User: The target is an FeS cluster biogenesis domain-containing protein from Enterococcus, and the sequence shown may be only one domain of it. The binder is a 72-residue minibinder.
Target sequence: MELVISEEAKDYIEKKVPSYQKVVLDFEDGDSPFKINASSCGLDVGFRLVLLQDADESKLDFSNYQSTVNTSMGEVYLKESSKLYLDDNTRLVFDPKYMRLQLKGDNSGTIANSVEIYEA
Starting binder sequence: SMLNTPEDVARFRKLQKMAAALPEELRRKVADHLARNVPKGMTLNGYEGFVRRAMKMADKEARRKARRARNQ

Here is the predicted structure of the unmutated complex.
């Protein structure tokens, strides 16, 4: 599968979090090694972008994040449970109307209407 | 529209039969995905991709369950 992060999305992300060591396209399935408060919307799947400041793998369990994809932001770690929802050609884009990130697929349409950014 | 030709309809019906053979939790996820994403631009190829990924996930889980049973 391919993930493309648009330049607008990258700019938006890096304006909020200018420095990071690893990028995770996380998925809310009730099992997360990251300390973040998650909210859920009944009309949307729970994708979120986690930008790690300290990516010491000896301190975090990455067993559910074995897959990576190369992007304009470097390698992005994918949660294995989320692969069901990811298209072969997936895009992370910026929607300026609502000032939010969206996840879209060439064949899946809009996968997630809103992808929140977390720093961890 | 996702279903434009008789060939599309036949393909969709075959995929629905494949989805009906999934474990209950995955059947619900396939139905929810279809309902959520057809209005958001999902194609028939997208539906097929989801069904086949769900089948792969079901097979992987069945293999894990068999492994755990042998180790107990």
């Amino acid at each position: 599968m391919e993930l493309v992060i648009s330049e607008e999305a990258k700019d938006y992300i890096e304006k909020k979090v200018p420095s990071y060591q690893k990028v995770v396209l996380d998925f809310e399935d009730g099992d997360s090694p990251f300390k973040i408060n998650a909210s859920s919307c009944g009309l949307d799947v729970g994708f979120r972008l986690v930008l790690l400041q300290d990516a010491d793998e000896s301190k975090l369990d990455f067993s559910n994040y074995q897959s990576t994809v190369n992007t304009s932001m470097g390698e992005v770690y994918l949660k294995e449970s989320s692969k069901l929802y990811l298209d072969d050609n997936t895009r992370l884009v910026f929607d300026p109307k609502y000032m939010r990130l969206q996840l879209k697929g060439d064949n899946s349409g809009t996968i997630a209407n809103s992808v929140e950014i977390y720093e961890a | 529209s996702m279903l434009n030709t008789p060939e599309d309809v036949a393909r969709f019906r075959k995929l629905q039969k494949m989805a009906a053979a999934l474990p209950e939790e995955l059947r619900r996820k396939v139905a929810d995905h279809l309902a959520r994403n057809v209005p958001k631009g999902m194609t028939l190829n997208g539906y097929e991709g989801f069904v086949r990924r769900a089948m792969k996930m079901a097979d992987k889980e069945a293999r894990r369950k068999a492994r755990r049973a042998r180790n107990q």
Where on the target does this binder sit, and what holds it there?

Expert: The site joins two kinds of surface. One is a helix end, with the target's Glu80, Lys83, Leu84 and Tyr85, running into Leu86. The other is a loop from Asp106 to Asn113. On the binder, helices 2 and 3 and the loop between them face this site. Lys29, Phe50, Arg53 and Met57 all rest against the target's Leu84, and Phe50 also reaches Tyr85. Arg53 hydrogen-bonds to the backbone of Leu84. Toward the target's loop, the Asn37 side chain hydrogen-bonds to the backbone of Ser108 and Thr110, Lys40 pairs backbone to backbone with Thr110, and Thr43 bonds with Asn107 through both backbone and side chain. Met42 lies against Ser108, Asn45 against Asn107, and Arg36 against Leu43. These structures, and every outcome discussed below, are computed, not measured in a laboratory.

User: Start in the binder's loop. What happens with aspartate in place of Met42?

Expert: This variant is far inferior by the score, so the starting design remains the current lead. Met42 lies against the target's Ser108; with aspartate, the prediction no longer settles on a trustworthy placement of the binder. A likely reason is that a charged side chain is a poor substitute for a nonpolar one in this contact.

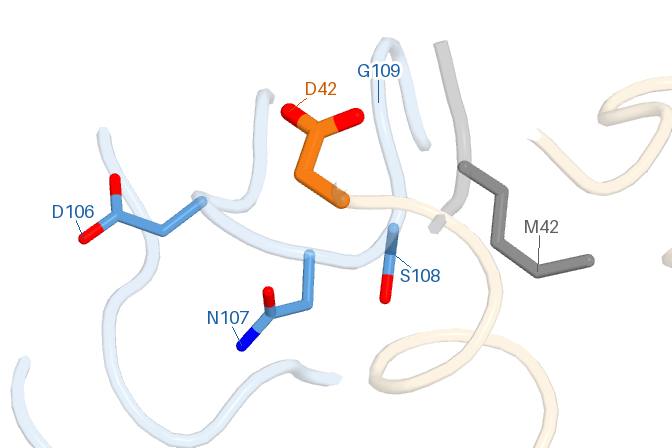
Aspartate in place of the binder's Met42, laid onto the earlier design's pose, near the target's Asp106, Asn107, Ser108 and Gly109; old side chain gray, new one orange, target residues blue. The close-ups each come from a single predicted structure, whose polar contacts are dashed; the text goes by what most predictions agree on, which may be fewer bonds.

User: And glutamate in place of Asn45, at helix 3?

Expert: By the score, the mutation is far inferior to the current lead, which stays unchanged. Yet the local picture looks much the same: asparagine rests against the target's Asn107, and so does glutamate. The contacts therefore don't explain the drop. The mutation does add a negative charge, but nothing in the modelled contacts shows that this is the cause.

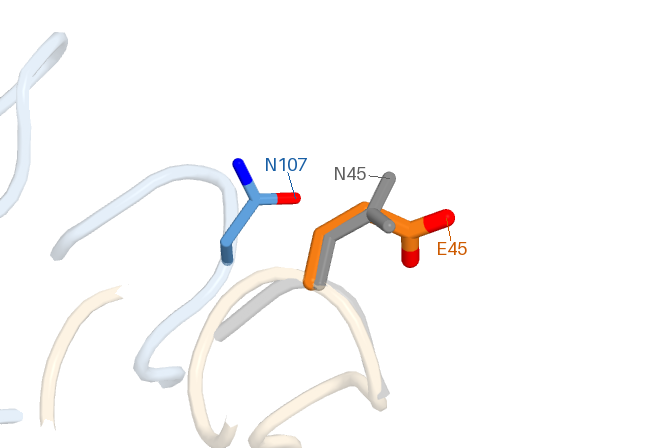
Glutamate in place of the binder's Asn45, with the target's Asn107.

User: His33 is on helix 2. What does valine do there?

Expert: Valine is far inferior by the score, and the current lead keeps its histidine. His33 makes only slight contact with the target's Tyr85, but the valine variant has no reliably predicted placement at all. Valine lacks histidine's polar aromatic ring, which may matter beside a tyrosine, though so light a contact is thin evidence.

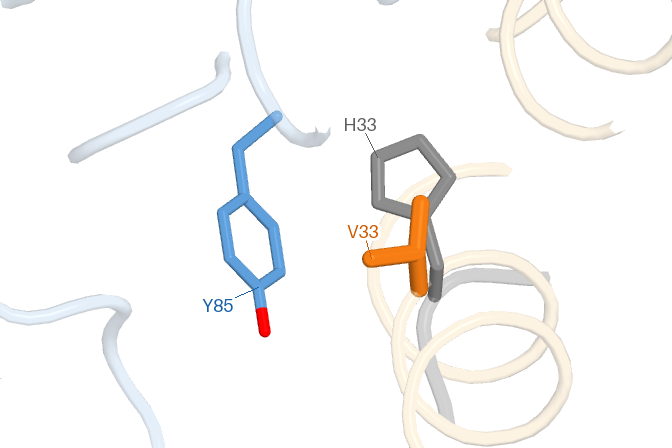
Valine in place of the binder's His33, with the target's Tyr85.

User: What about a larger side chain further along that helix, tyrosine in place of Asn37?

Expert: That one is inferior by the score, by a plain margin rather than a large one, and it is not carried forward. The Asn37 side chain hydrogen-bonds to the backbone of the target's Ser108 and Thr110. Tyrosine gives up both bonds, bonding instead to the backbone of Ile111 and resting against that residue. The binder shifts, and Lys40 loses its side-chain contact with Thr110. The new contacts probably don't make up for the lost ones, as tyrosine is much bulkier than asparagine.

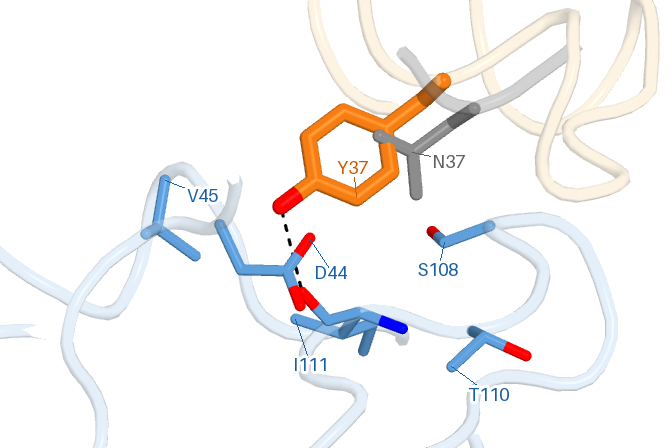
Tyrosine in place of the binder's Asn37, with the target's Asp44, Val45, Ser108, Thr110 and Ile111.

User: Lys40 itself touches Thr110. Does glutamine in its place change anything?

Expert: It does: the variant is superior by the score and becomes the current lead, so Gln40 is carried forward. The listed contacts are the same before and after. Residue 40 keeps its backbone-to-backbone hydrogen bond with the target's Thr110 and still lies against it. Glutamine is polar but uncharged, so the site may simply not need a positive charge here; the contacts themselves don't account for the gain.

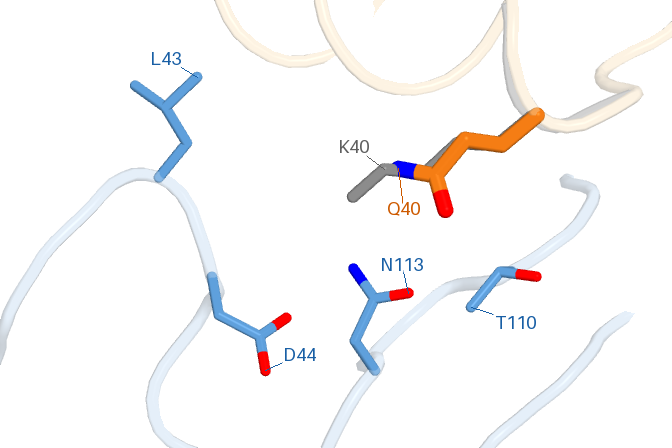
Glutamine in place of the binder's Lys40, with the target's Leu43, Asp44, Thr110 and Asn113.

User: With Gln40 in place, what does alanine do in place of the neighbouring Gly41?

Expert: Despite being the smallest of changes, it is far inferior by the score, and Gly41 stays. The glycine only grazes the target's Asn107 and Gly109, while the alanine variant loses any dependable predicted placement. Alanine adds a single methyl group, so one possibility is that this tight spot has no room for a side chain.

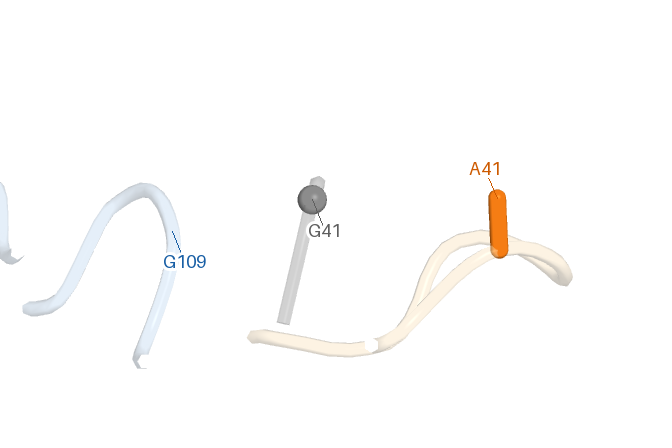
Alanine in place of the binder's Gly41, laid onto the earlier design's pose, with the target's Gly109.

User: Back to His33. If valine fails to replace it, could aspartate?

Expert: No; aspartate is also far inferior by the score, and the current lead is unchanged. Again the light contact with the target's Tyr85 gives way to a prediction without a trustworthy placement. Valine is nonpolar and aspartate is charged, so polarity alone doesn't separate good from bad here. What both lack is histidine's aromatic ring, which fits the idea that the ring matters, without proving it.

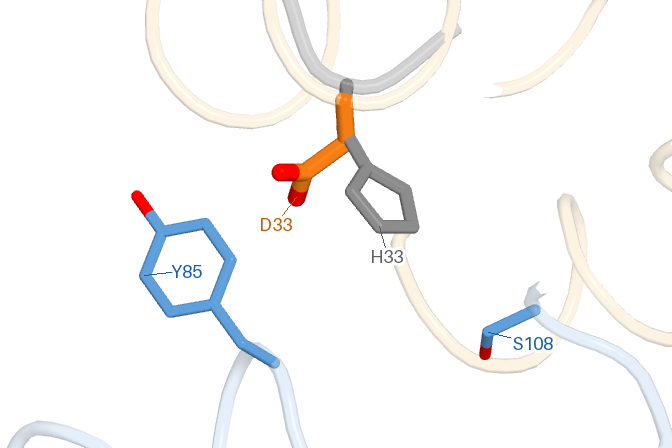
Aspartate in place of the binder's His33, laid onto the earlier design's pose, with the target's Tyr85 and Ser108.

User: Phe50, on helix 3, meets Leu84 and Tyr85. How does tyrosine compare?

Expert: Tyrosine is far inferior by the score, so phenylalanine remains. Phe50 lies against both the target's Leu84 and its Tyr85, and with tyrosine the binder has no confidently predicted position. The two side chains differ by one hydroxyl, so the likely trouble is a polar group brought into a largely nonpolar contact.

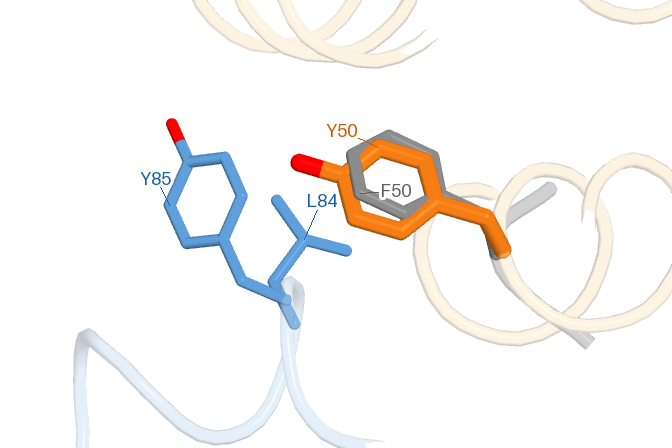
Tyrosine in place of the binder's Phe50, with the target's Leu84 and Tyr85.

User: If Leu84 likes nonpolar company, would tryptophan in place of Arg53 suit it?

Expert: By the score, this variant is far inferior to the current lead. Arg53 does two jobs: it rests against the target's Leu84, and its side chain hydrogen-bonds to the backbone of Lys83 and Leu84. With tryptophan, no placement can be trusted. Tryptophan is large and aromatic but has neither arginine's charge nor its capacity for several hydrogen bonds, which probably counts against it here.

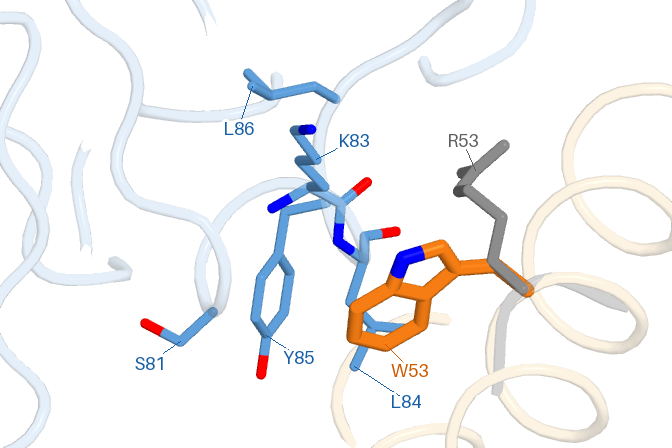
Tryptophan in place of the binder's Arg53, laid onto the earlier design's pose, with the target's Ser81, Lys83, Leu84, Tyr85 and Leu86.

User: Arg36 is the other arginine at the site. Is lysine, with the same charge, a fair replacement?

Expert: It is far inferior by the score, and arginine stays. In the current lead, the Arg36 side chain hydrogen-bonds to the backbone of the target's Leu43, Thr110 and Ile111 and forms a salt bridge with Asp44. Lysine keeps the positive charge but only skims Val45 and Ile111. The likely lesson is that charge alone is not enough: arginine can make more hydrogen bonds at once.

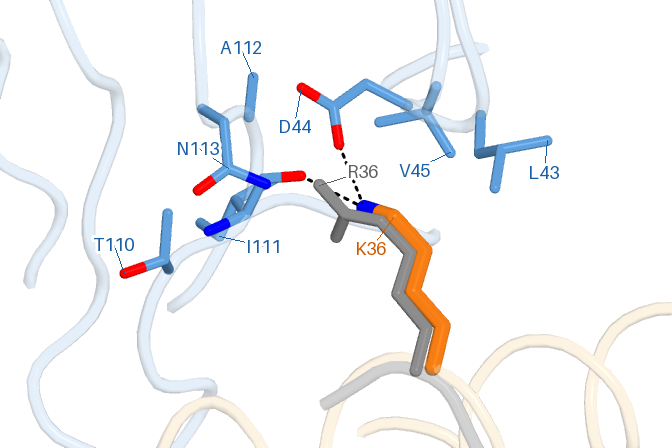
Lysine in place of the binder's Arg36, with the target's Leu43, Asp44, Val45, Thr110, Ile111, Ala112 and Asn113.

User: What does phenylalanine do in place of Lys29, near the helix end of the site?

Expert: The score puts it far inferior, and the current lead keeps Lys29. In that lead, lysine has only slight contact with the target's Leu84 and Tyr85; with phenylalanine, the predicted placement becomes unreliable. Phenylalanine might be expected to suit a leucine and a tyrosine, so the contacts don't explain this result.

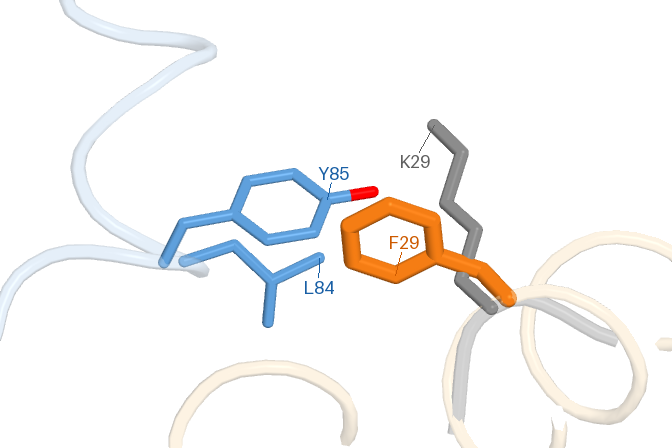
Phenylalanine in place of the binder's Lys29, laid onto the earlier design's pose, with the target's Leu84 and Tyr85.

User: One turn of the helix earlier is Leu26. How does glutamate fare there?

Expert: Glutamate is far inferior by the score and is dropped. Leu26 lightly touches the target's Leu84, whereas Glu26 has no steady contact with the target, and the binder as a whole takes up a different pose. A charged side chain has little to offer a leucine, which may be part of the reason.

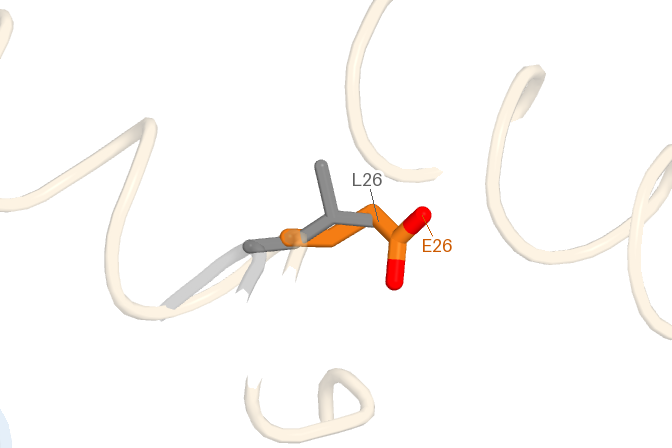
Glutamate in place of the binder's Leu26, with the old binder laid onto the new pose and no target residue close enough to be drawn.

User: Thr43 bonds with Asn107. What if valine, close to it in shape, takes its place?

Expert: The valine variant is far inferior by the score, so Thr43 stays. The backbone-to-backbone hydrogen bond with the target's Asn107 survives, and valine also rests against that residue. What disappears are the threonine side chain's hydrogen bonds to the backbone and side chain of Asn107. Since the two residues are so alike in size, the lost hydroxyl is the probable cause.

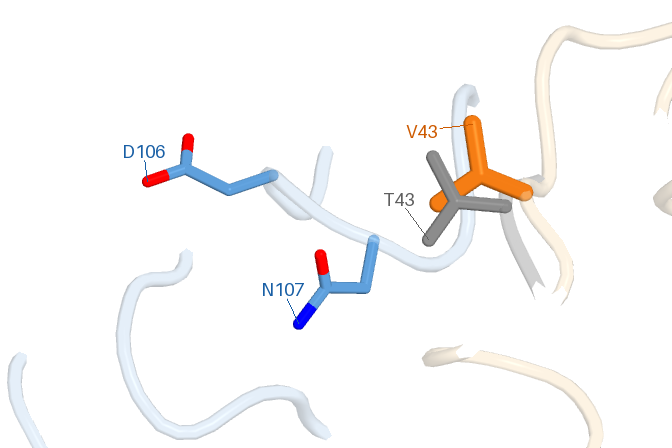
Valine in place of the binder's Thr43, with the target's Asp106 and Asn107.

User: Returning to position 26, what does tryptophan do in place of Leu26?

Expert: Tryptophan is superior by the score, and this variant, carrying both Trp26 and Gln40, is the new current lead. Leucine's light touch on the target's Leu84 becomes a firm contact, and the binder's Met57 now also lies against Lys83. A large nonpolar surface probably covers Leu84 better than leucine does.

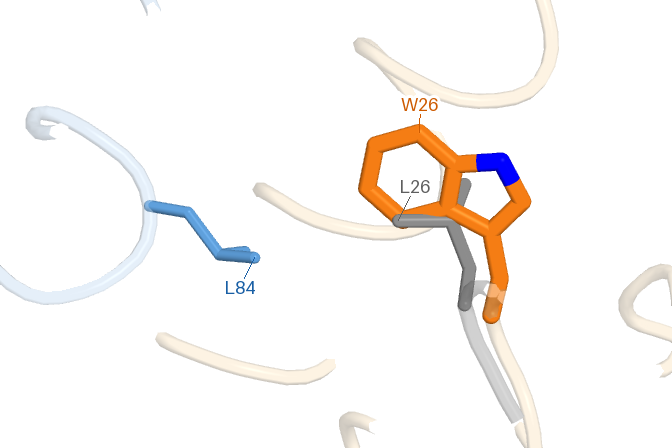
Tryptophan in place of the binder's Leu26, with the target's Leu84.

User: Met57 now touches both Lys83 and Leu84. Does glutamine hold those contacts?

Expert: Only weakly, and the variant is far inferior by the score. Methionine lies against the target's Lys83 and Leu84; glutamine just brushes Glu80, Ser81, Lys83 and Leu84. Trp26 also loses its contact with Leu84. Glutamine is similar in length but polar, which likely makes it a poorer partner for the leucine.

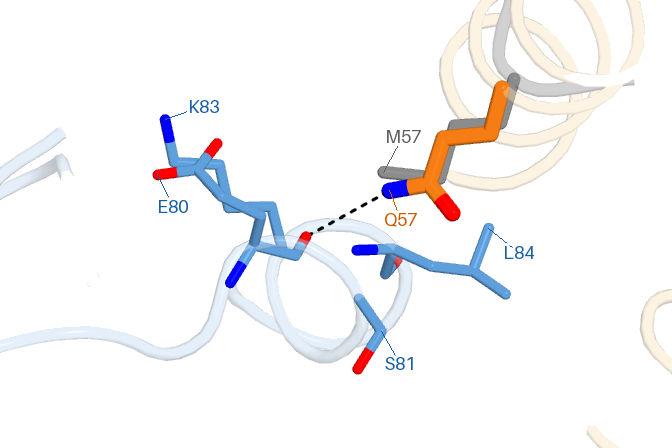
Glutamine in place of the binder's Met57, with the target's Glu80, Ser81, Lys83 and Leu84.

User: Then would a large nonpolar residue, tryptophan in place of Met57, do better?

Expert: It too is far inferior by the score, and Met57 remains. Tryptophan rests against the target's Glu80, Ser81 and Leu84, giving up Lys83, while the binder's Thr43 gains a contact with Asn107. On contacts alone this doesn't look like a loss, so they don't explain the result. Tryptophan's extra bulk may be unwelcome here, but that is a guess.

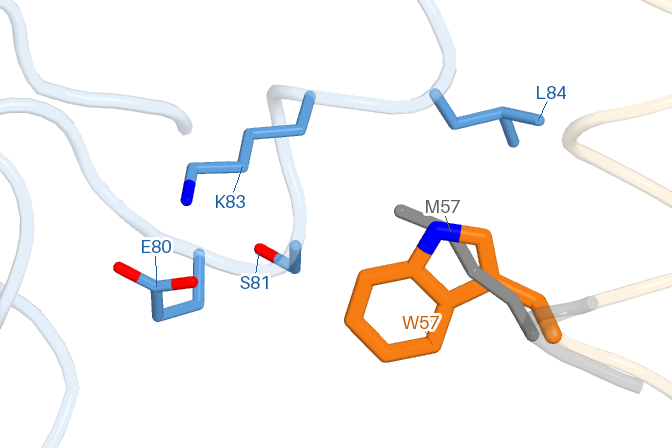
Tryptophan in place of the binder's Met57, with the target's Glu80, Ser81, Lys83 and Leu84.

User: And leucine in place of Arg36, which removes the charge altogether?

Expert: Leucine is far inferior by the score, and the current lead stands. Here the Arg36 side chain hydrogen-bonds to the backbone of the target's Ile111; leucine keeps no steady contact with the target. Nearby, Asn37 loses its bonds to the backbone of Ser108 and Thr110, and Gln40 no longer lies against Thr110. Leucine's side chain cannot hydrogen-bond, a plausible reason for the loss.

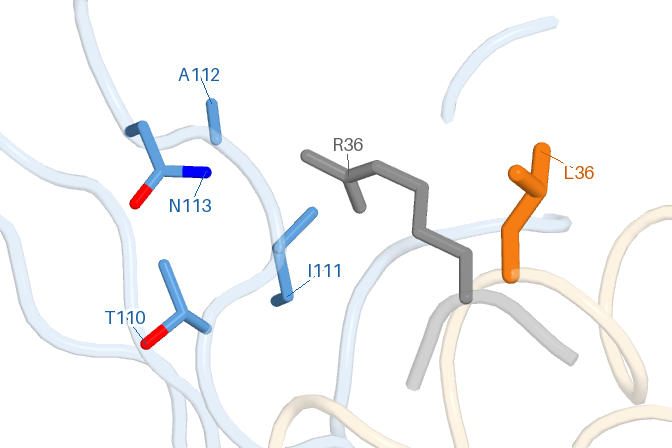
Leucine in place of the binder's Arg36, with the target's Thr110, Ile111, Ala112 and Asn113.

User: Which design is best overall, and how does it compare with the start?

Expert: The best is the variant with glutamine in place of Lys40 and tryptophan in place of Leu26. It is far superior to the starting design by the score, and its predicted interface is a confident one.
Final binder sequence: SMLNTPEDVARFRKLQKMAAALPEEWRRKVADHLARNVPQGMTLNGYEGFVRRAMKMADKEARRKARRARNQ

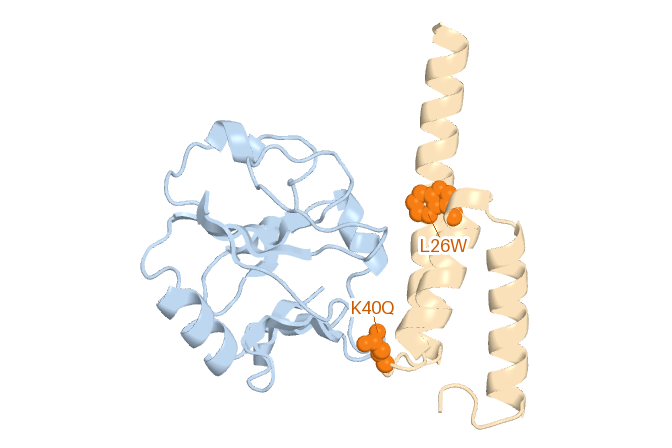
The whole final complex, with the target pale blue, the binder pale orange, and the side chains that differ from the start shown as orange spheres.

User: So what does this target want from a binder?

Expert: The predictions favor a binder that treats the two halves of the site differently. Around the target's Leu84, they favor nonpolar side chains of the right size: tryptophan at 26, phenylalanine at 50 and methionine at 57. Bigger is not always better, since tryptophan helps at 26 but not at 57, and polar or charged replacements fare badly at all three positions. Arg53 belongs here too, joining contact with Leu84 to hydrogen bonds with the backbone.

Along the target's loop from Asn107 to Ile111, the predictions favor side chains that can hydrogen-bond: arginine at 36, asparagine at 37 and threonine at 43. Lysine cannot stand in for Arg36, nor valine for Thr43. Met42 is better left nonpolar than made acidic, and Gly41 is best left without a side chain.

Some preferences come without a clear reason. Glutamine is favored over lysine at 40, and Lys29, His33 and Asn45 are best kept against the replacements tried, though the contacts say little about why. What to avoid, then, is acidic residues at 26, 33, 42 and 45, and any swap that gives up hydrogen bonds to the loop for bulk or greasiness. All of this describes computed preferences; whether any of these designs really binds is unknown.